Biochemist: The target is FlgD, a basal-body rod modification protein from Rhodobacterales, possibly just one domain of it. Its sequence is: MGLAPITTSSTNGNASGTNSLSQLGEDYNRFLTLLTAQVQYQDPLEPMDSTQFVSQLAQLSQVEQAVQTNTNLNDIGAQLTSLLASSGSDLLGREVTVNTSQVTLDQGNVDSYYQVDEGTAEVTAEIRDPLTDTVVRRLTDLPTDHTALQKLEWDGLDDAGNPVLDGNYNVTVTAKDADDVATTAFTYRKAIVEEVLFTEGQNYFTLFGDETVPAEAVLAVAS

The starting minibinder is: MESLEELYRRLSRRLRRVLKANRRKARRILAIAEARGGLLSGAEMEEVRRMLRRAEEQLRRMRR

Here is the predicted structure of the unmutated complex.
């Protein structure tokens, strides 16, 4: 027999996976022990069928391969998880630009932007309270220069000129051409990455202003 | 006392479970690495593909 006992490592906290591999190894070793004893002390009244014996040996060779493959896949999977988590953590504490309709007001300051398509002749914005969905401020005659990211200039005042509370608001930017036909507008904000969460194989960033975005929403990283 | 035949049947069931787990893990690793590019080398990708093919082959043989 060219088959050898299999030793399995079972220090992983995944009880289901660890139990299955350990149980396979234990059954394999027990089977080798019993088979060896039957070959060594063969009952002359009930000799083993050589065809069944060969089939059982072929199955046993698959056990060793399956165990080794499992170990290798676990190692590669752990490496992959570490690489994914590390790539997201590089952004912690960095300022990122994200596509979002959220506007965060902090002590009268916003760090929000918009960009419009070529041919845009009119830009307006509505800033809304996210809880009530009411318009807090309407901004008119905003810059139409499509060649640059335009800062959304909001002083934190409502339409009546009264200060509103610091916090998160939503913006809708409306862009139109000279014929009053809608053009495309995008909204962005710049914010520091405060937390990185790795879940379901994806990085998510929690930004200043308590907004969580997937890594795909990040357009730029500032130094 | 458990017979050799009973142990062989239990071994076969447990082997099948491990092979299915190997197939699933290999498919997941490939899906992630193909979607994100650059996470694994070309040699590492081919190694995982070989392990997937082996698990699939072993499962196919056990269905007889």
């Amino acid at each position: 027999m060219g088959l050898a006992p299999i030793t399995t490592s079972s220090t992983n906290g995944n009880a289901s996976g660890t139990n299955s591999l350990s149980q396979l190894g234990e059954d394999y070793n027990r089977f080798l022990t019993l088979l060896t004893a039957q070959v060594q002390y063969q009952d002359p009244l009930e000799p083993m069928d050589s065809t069944q014996f060969v089939s059982q040996l072929a199955q046993l060779s698959q056990v060793e391969q399956a165990v080794q493959t499992n170990t290798n896949l676990n190692d590669i999977g752990a490496q992959l998880t570490s690489l994914l988590a590390s790539s997201g953590s590089d952004l912690l504490g960095r300022e990122v630009t994200v596509n979002t309709s959220q506007v965060t007001l902090d002590q009268g300051n916003v760090d929000s932007y918009y960009q419009v398509d070529e041919g845009t002749a009119e830009v307006t914005a509505e800033i809304r309270d996210p809880l009530t969905d009411t318009v807090v401020r309407r901004l008119t005659d905003l810059p139409t220069d499509h060649t640059a990211l335009q800062k959304l200039e909001w002083d934190g005042l409502d339409d009546a000129g009264n200060p509103v509370l610091d916090g998160n608001y939503n913006v809708t930017v409306t862009a139109k051409d000279a014929d009053d036909v809608a053009t495309t507008a995008f909204t962005y904000r710049k914010a520091i990455v405060e937390e990185v969460l790795f879940t379901e194989g994806q990085n998510y960033f929690t930004l200043f202003g308590d907004e969580t975005v997937p890594a795909e929403a990040v357009l730029a990283v500032a130094s | 006392m458990e017979s050799l035949e009973e142990l062989y049947r239990r071994l076969s069931r447990r082997l099948r479970r491990v092979l299915k787990a190997n197939r699933r893990k290999a498919r997941r690793i490939l899906a992630i690495a193909e979607a994100r590019g650059g996470l694994l080398s070309g040699a590492e990708m081919e190694e995982v593909r070989r392990m997937l093919r082996r698990a699939e082959e072993q499962l196919r043989r056990m269905r007889r």

Where does it sit?

Structural biologist: Along a helical surface of the target. The binder's first helix runs from target F31 and L24, past V63 and A66, to L73, I76 and L80, with support from its loop and second helix. All structures and binding outcomes here come from computation, not experiment. The best design so far serves as the template, beginning with this one.

Biochemist: For binding, is the design with L11R, L15Y and V18Q an improvement or a regression?

Structural biologist: A predicted regression. Binder L11 lies among target L24, D27, Y28, F31 and V63; arginine keeps only D27 of these and turns to hydrogen-bond with Q56 and Q59. Y15 and Q18 both lose target L24. Polar bonds probably compensate poorly for the lost hydrophobic contact, though no single replacement can be blamed.

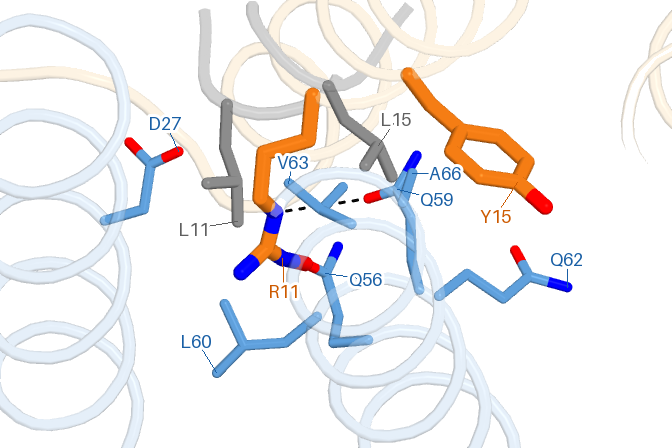
L11R and L15Y near target D27, Q56, Q59, Q62 and V63, with old side chains gray, new ones orange and target residues blue. Dashes in these pictures mark polar contacts in a single prediction; some don't hold up in repeat predictions, and the text doesn't count them.

Biochemist: If Y8W, L40F and R61L are the only differences from the template, does binding stay the same?

Structural biologist: Yes, it is predicted to stay about the same. W8 keeps the tyrosine's neighbors and adds target L60, but gives up a hydrogen bond to Q59. F40 adds target Q79 and L83, while binder position 61 remains peripheral. The extra bulk brings no net gain.

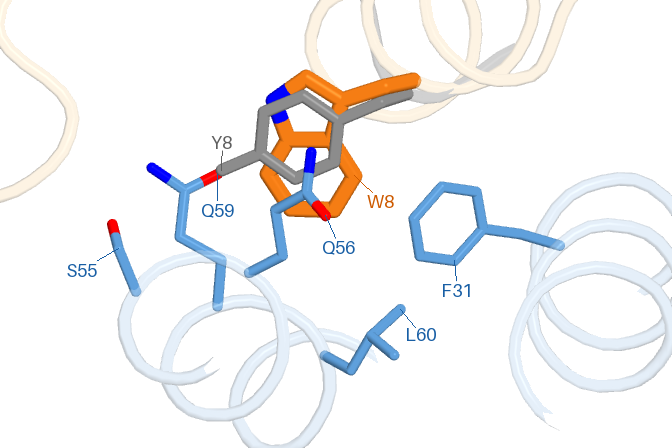
Y8W beside target F31, Q56, Q59 and L60.

Biochemist: Is the design with L39H and L40I a poorer binder?

Structural biologist: No, an equivalent one in the prediction. In the binder's loop, H39 only grazes the target where leucine rests against L80 and L84, and I40 keeps L80 but loses I76. These loop contacts seem to contribute little.

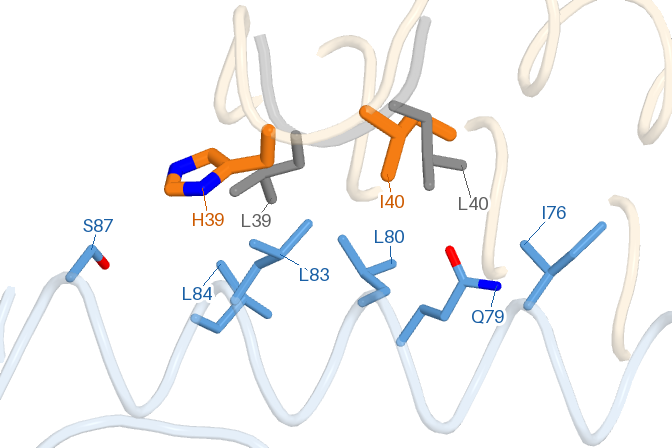
L39H and L40I near target I76, L80, L83 and L84.

Biochemist: Does binding get worse or better with L39M and E44H?

Structural biologist: Most likely neither, as modelled. M39 keeps target L80 and L84 and adds L83, while H44 drops the glutamate's hydrogen bond to target Q79. That bond looks dispensable.

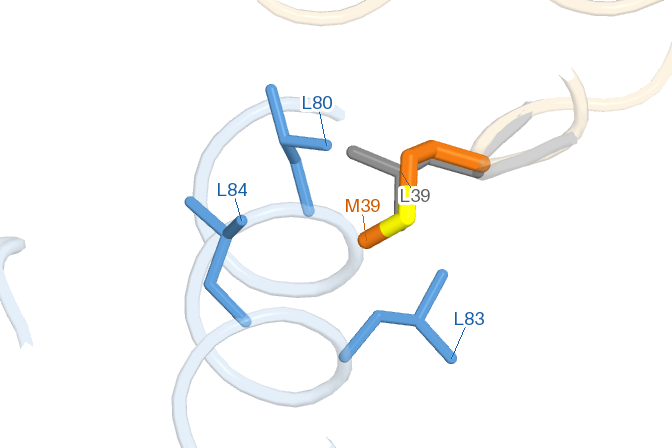
L39M with target L80, L83 and L84.

Biochemist: What do L39W and R54S do to affinity?

Structural biologist: Nothing meaningful; predicted affinity holds steady. W39 also adds target L83, and binder position 54, in the second helix, only skims the target either way. Position 39 accepts very different side chains, as expected at an interface edge.

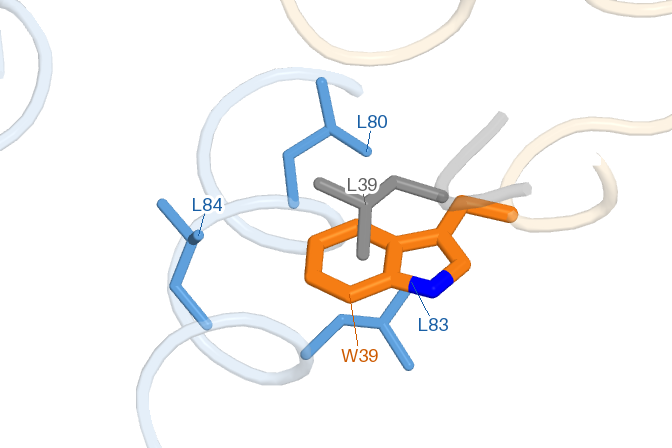
L39W against target L80, L83 and L84.

Biochemist: Are L7E, R10K and M51R together an improvement or a regression?

Structural biologist: Neither; the design is computed to be on par. E7 leaves target F31 and forms a salt bridge with R30, but sits near the like-charged D27. K10 loses the arginine's bridge to target D27 and approaches R30. R51 trades contact with target L73 for a hydrogen bond to T69. Gains and losses may cancel.

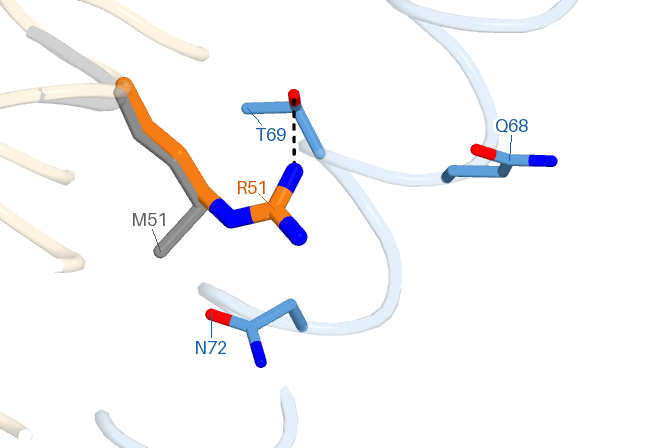
M51R near target Q68, T69 and N72, with the old binder superimposed on the new pose.

Biochemist: With only L7A and R36M changed, does binding remain the same?

Structural biologist: No, it is predicted to increase. A7 keeps target F31 while letting go of D27 and R30. Near the end of the binder's first helix, R36 merely brushes target L84, whereas M36 settles against L91 and V221, nonpolar partners that plausibly suit methionine better. Binder K20 also gains a salt bridge to target D117. The credit cannot be divided, and both replacements enter the template.

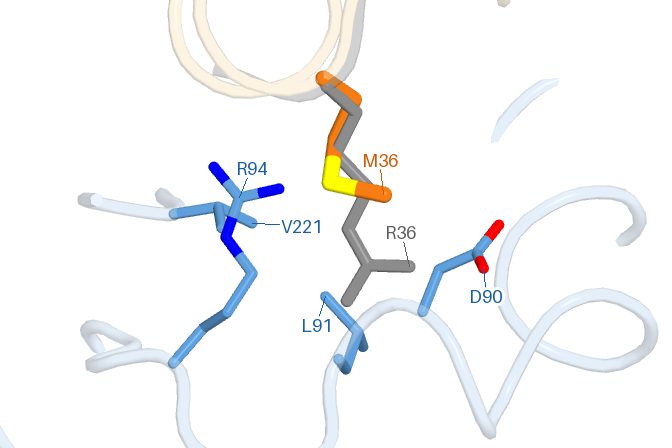
R36M near target D90, L91, R94 and V221, with the old binder overlaid on the new pose.

Biochemist: Is the design with V18P and A26N a poorer binder than this template?

Structural biologist: Yes, far poorer by prediction, and it cannot be placed reliably on the target. In the template, binder V18 meets target S20, L21 and L24, and A26 meets L73. A mid-helix proline removes a backbone hydrogen bond, and asparagine puts a polar group against leucine; either could be responsible.

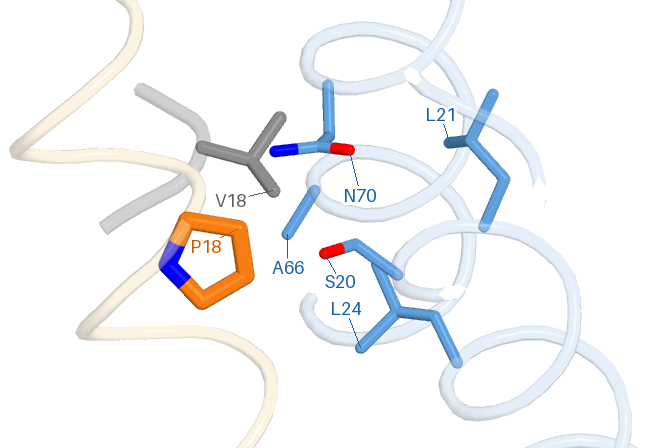
V18P with target S20, L21, L24, A66 and N70.

Biochemist: Do L15E, N22Y and Q58N make binding worse or better?

Structural biologist: Much worse, most likely, according to the model. E15 hydrogen-bonds to target Q59 and Q62 but loses L24 and brings a charge beside V63. The shorter N58 no longer reaches the backbone of target Q62. Y22 retains the asparagine's hydrogen-bond partners, target A66 and N70, so lost contacts do not implicate it, though its bulk may matter.

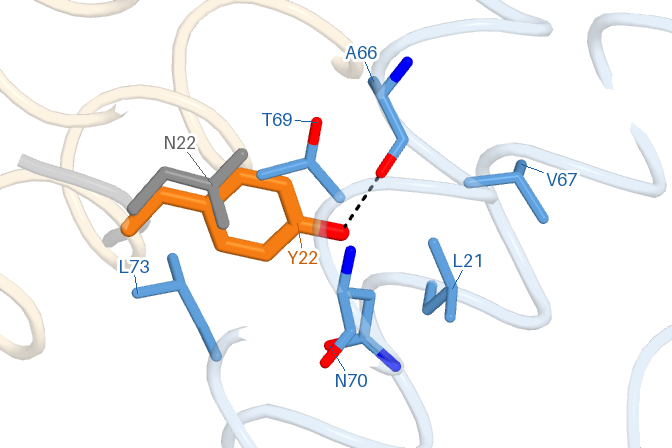
N22Y among target A66, T69, N70 and L73.

Biochemist: What happens to affinity with E5L, K20G and N22K?

Structural biologist: Predicted affinity falls sharply. Binder position 5 stays marginal. G20 loses the salt bridge to target D117, and glycine may loosen the helix. K22 keeps the bond to the backbone of target A66 but loses T69, N70 and L73, suggesting that lysine fits this spot less well than asparagine.

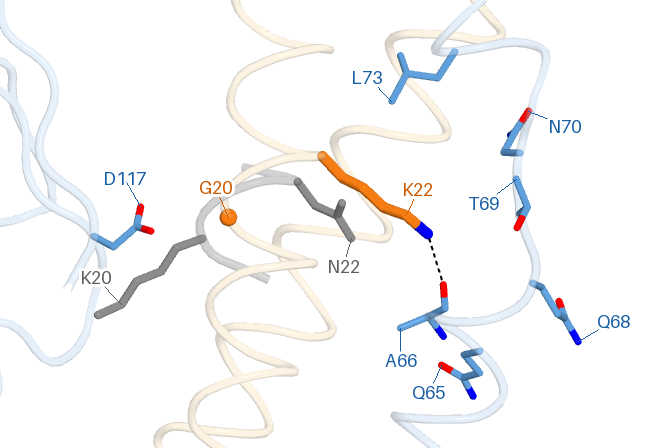
N22K and K20G with target A66, T69, N70, L73 and D117.

Biochemist: Is the design with E5Q and Y8W an improvement or a regression?

Structural biologist: Neither; its predicted binding matches the template's. Q5 drifts away from a faint contact with target Q52. W8 again adds target L60 and forfeits a hydrogen bond, this time to S55, so a larger ring still offers no evident advantage.

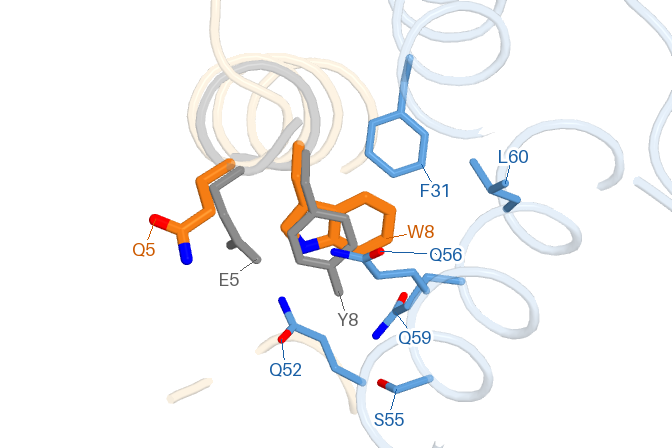
Y8W and E5Q near target F31, Q52, S55, Q59 and L60.

Biochemist: If only L11F, N22A and R63F differ, is binding unchanged?

Structural biologist: No, it is expected to drop steeply, and no trustworthy arrangement of the complex emerges. Phenylalanine may crowd the space binder L11 fills between target Y28, F31 and V63. Alanine cannot make the side-chain hydrogen bonds of binder N22, and F63 cannot replace the arginine's salt bridge to target E118. Any of these could contribute.

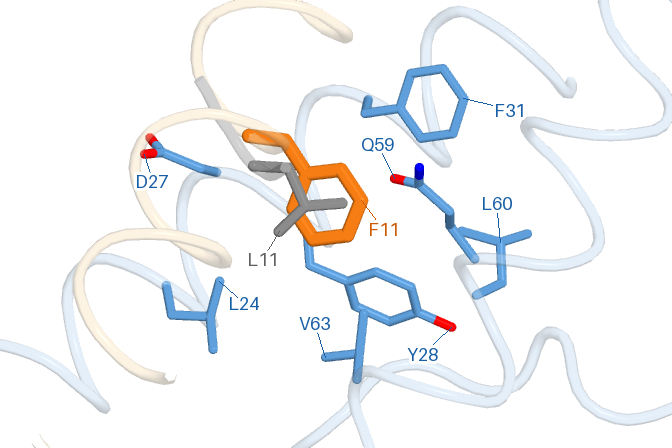
L11F amid target L24, Y28, F31 and V63.

Biochemist: Do R14N and R54T make a poorer binder?

Structural biologist: No, a comparable one as computed. Binder R14 contacts target Q23 and L24 and forms a salt bridge with D27. N14 keeps L24 and hydrogen-bonds to D27, while T54 rests against target Q65. A neutral hydrogen bond appears sufficient at position 14.

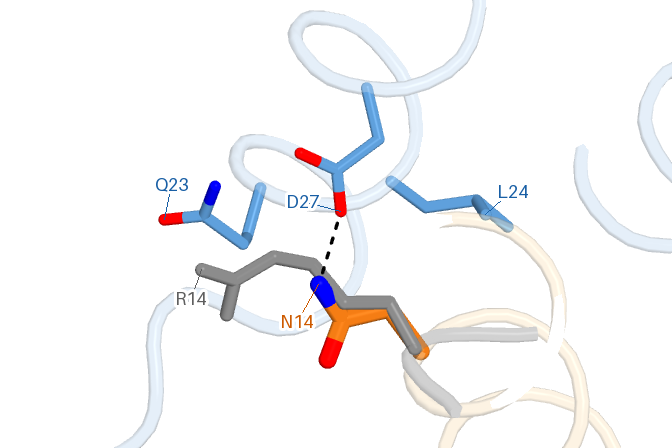
R14N beside target Q23, L24 and D27.

Biochemist: Does binding get worse or better with Y8L, R14S and A35G?

Structural biologist: Better, most likely, going by the prediction. L8 keeps target F31 and Q59 but releases Q56 and S55. S14 stays against target L24 and hydrogen-bonds to D27. G35 keeps its backbone bond to target R94 and loses contact with V221, whose backbone now hydrogen-bonds to that of binder A31. Smaller side chains may let the helix seat more closely, though none is tested alone. All three join the template.

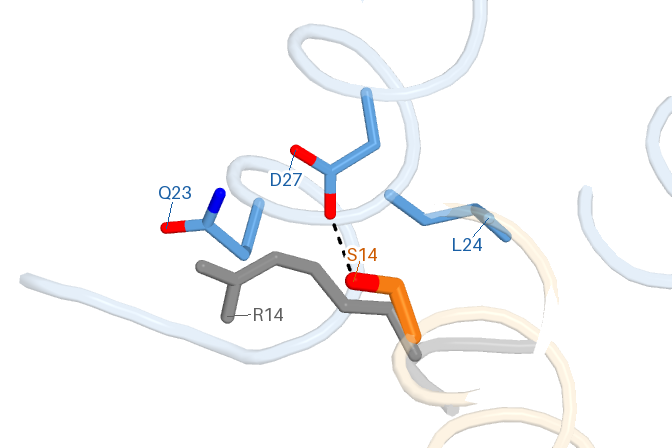
R14S with target Q23, L24 and D27.

Biochemist: What do S3T, K20Y and E44N do to affinity?

Structural biologist: They lower it in the model. Binder positions 3 and 44 hardly reach the target before or after. Y20 exchanges the lysine's salt bridge with target D117 for a hydrogen bond to E118. Losing a positive charge beside these acidic residues is a plausible cause.

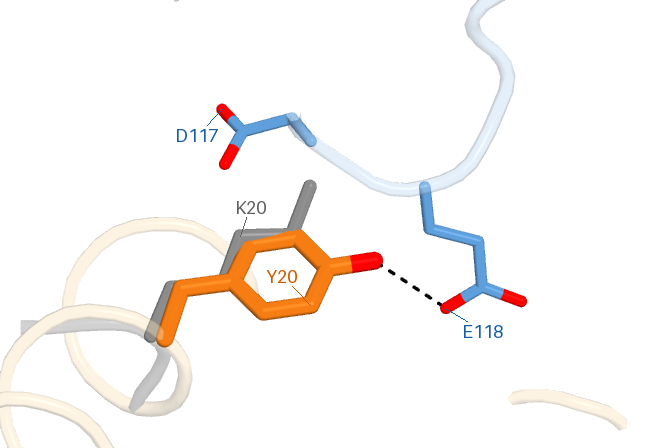
K20Y beside target D117 and E118.

Biochemist: Is the design with K20Y, E44N and Q58M an improvement or a regression?

Structural biologist: A large predicted regression, with no dependable placement on the target. Besides giving up the bridge to target D117, it installs a methionine that cannot reproduce the hydrogen bond from binder Q58 to the backbone of target Q62. The losses may compound.

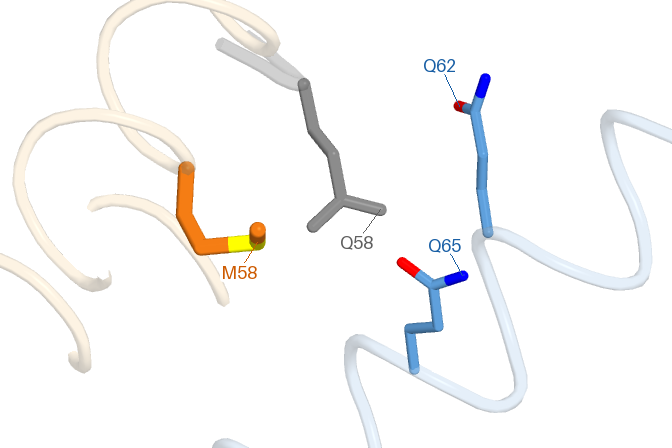
Q58M near target Q62 and Q65, with the variant superimposed on the earlier design's pose.

Biochemist: With K20Y, I32V and E44N as the only differences, does binding hold?

Structural biologist: No, it is predicted to decrease greatly. Binder I32 nestles among target L80, L84, V218, L219 and A220. In this design the binder shifts, none of the replaced residues holds a stable contact, and the links to target L91, R94 and V221 disappear. Valine may underfill that pocket, but it arrives with a pair already seen in weaker designs.

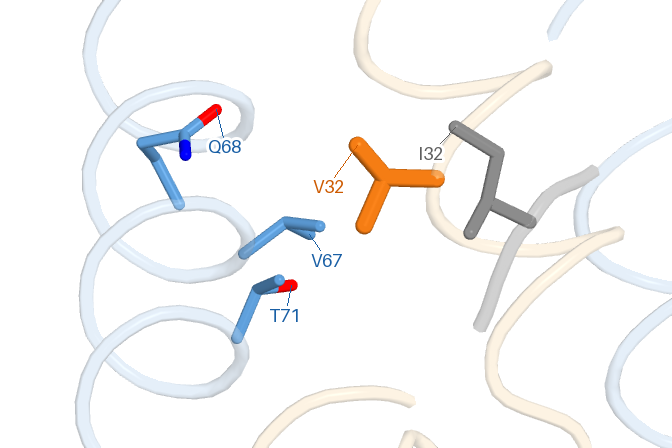
I32V with target V67, Q68 and T71, and the old binder overlaid on the new pose.

Biochemist: Which design stands best overall?

Structural biologist: The one carrying L7A, Y8L, R14S, A35G and R36M, which has a confidently modelled interface and is predicted to bind better than the start. Its sequence is: MESLEEALRRLSRSLRRVLKANRRKARRILAIAEGMGGLLSGAEMEEVRRMLRRAEEQLRRMRR

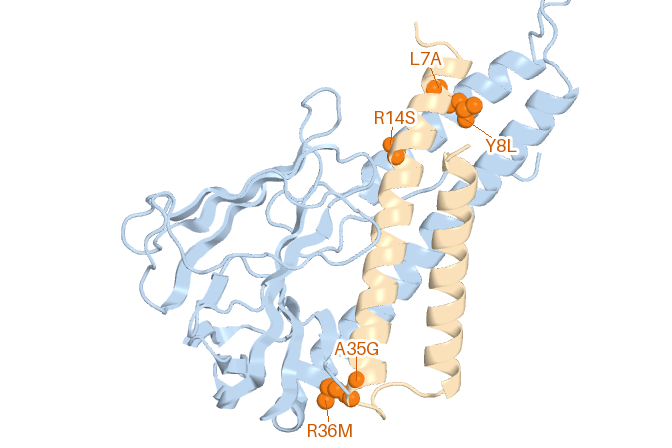
The whole final complex, target pale blue and binder pale orange, with side chains that differ from the start as orange spheres.

Biochemist: So what does this target want from a binder?

Structural biologist: The predictions favor a long, unbroken helix with aliphatic side chains at binder positions 11, 15 and 18, covering target L24, Y28, F31 and V63. They favor asparagine at binder 22, bonding to target A66 and N70, then isoleucine at 32 and methionine at 36 for the nonpolar patch around target L80, L91 and V221. Binder K20 opposite target D117, and Q58 reaching the backbone of target Q62, look worth keeping.

Compact side chains suit binder positions 7, 8, 14 and 35, while 39, 40, 44 and 54 tolerate variety without gain. The predictions argue against charges or aromatic rings at binder 11 and 15, glutamine or proline at 18, and replacing K20 or N22. Since every design combines replacements, these preferences remain inferences.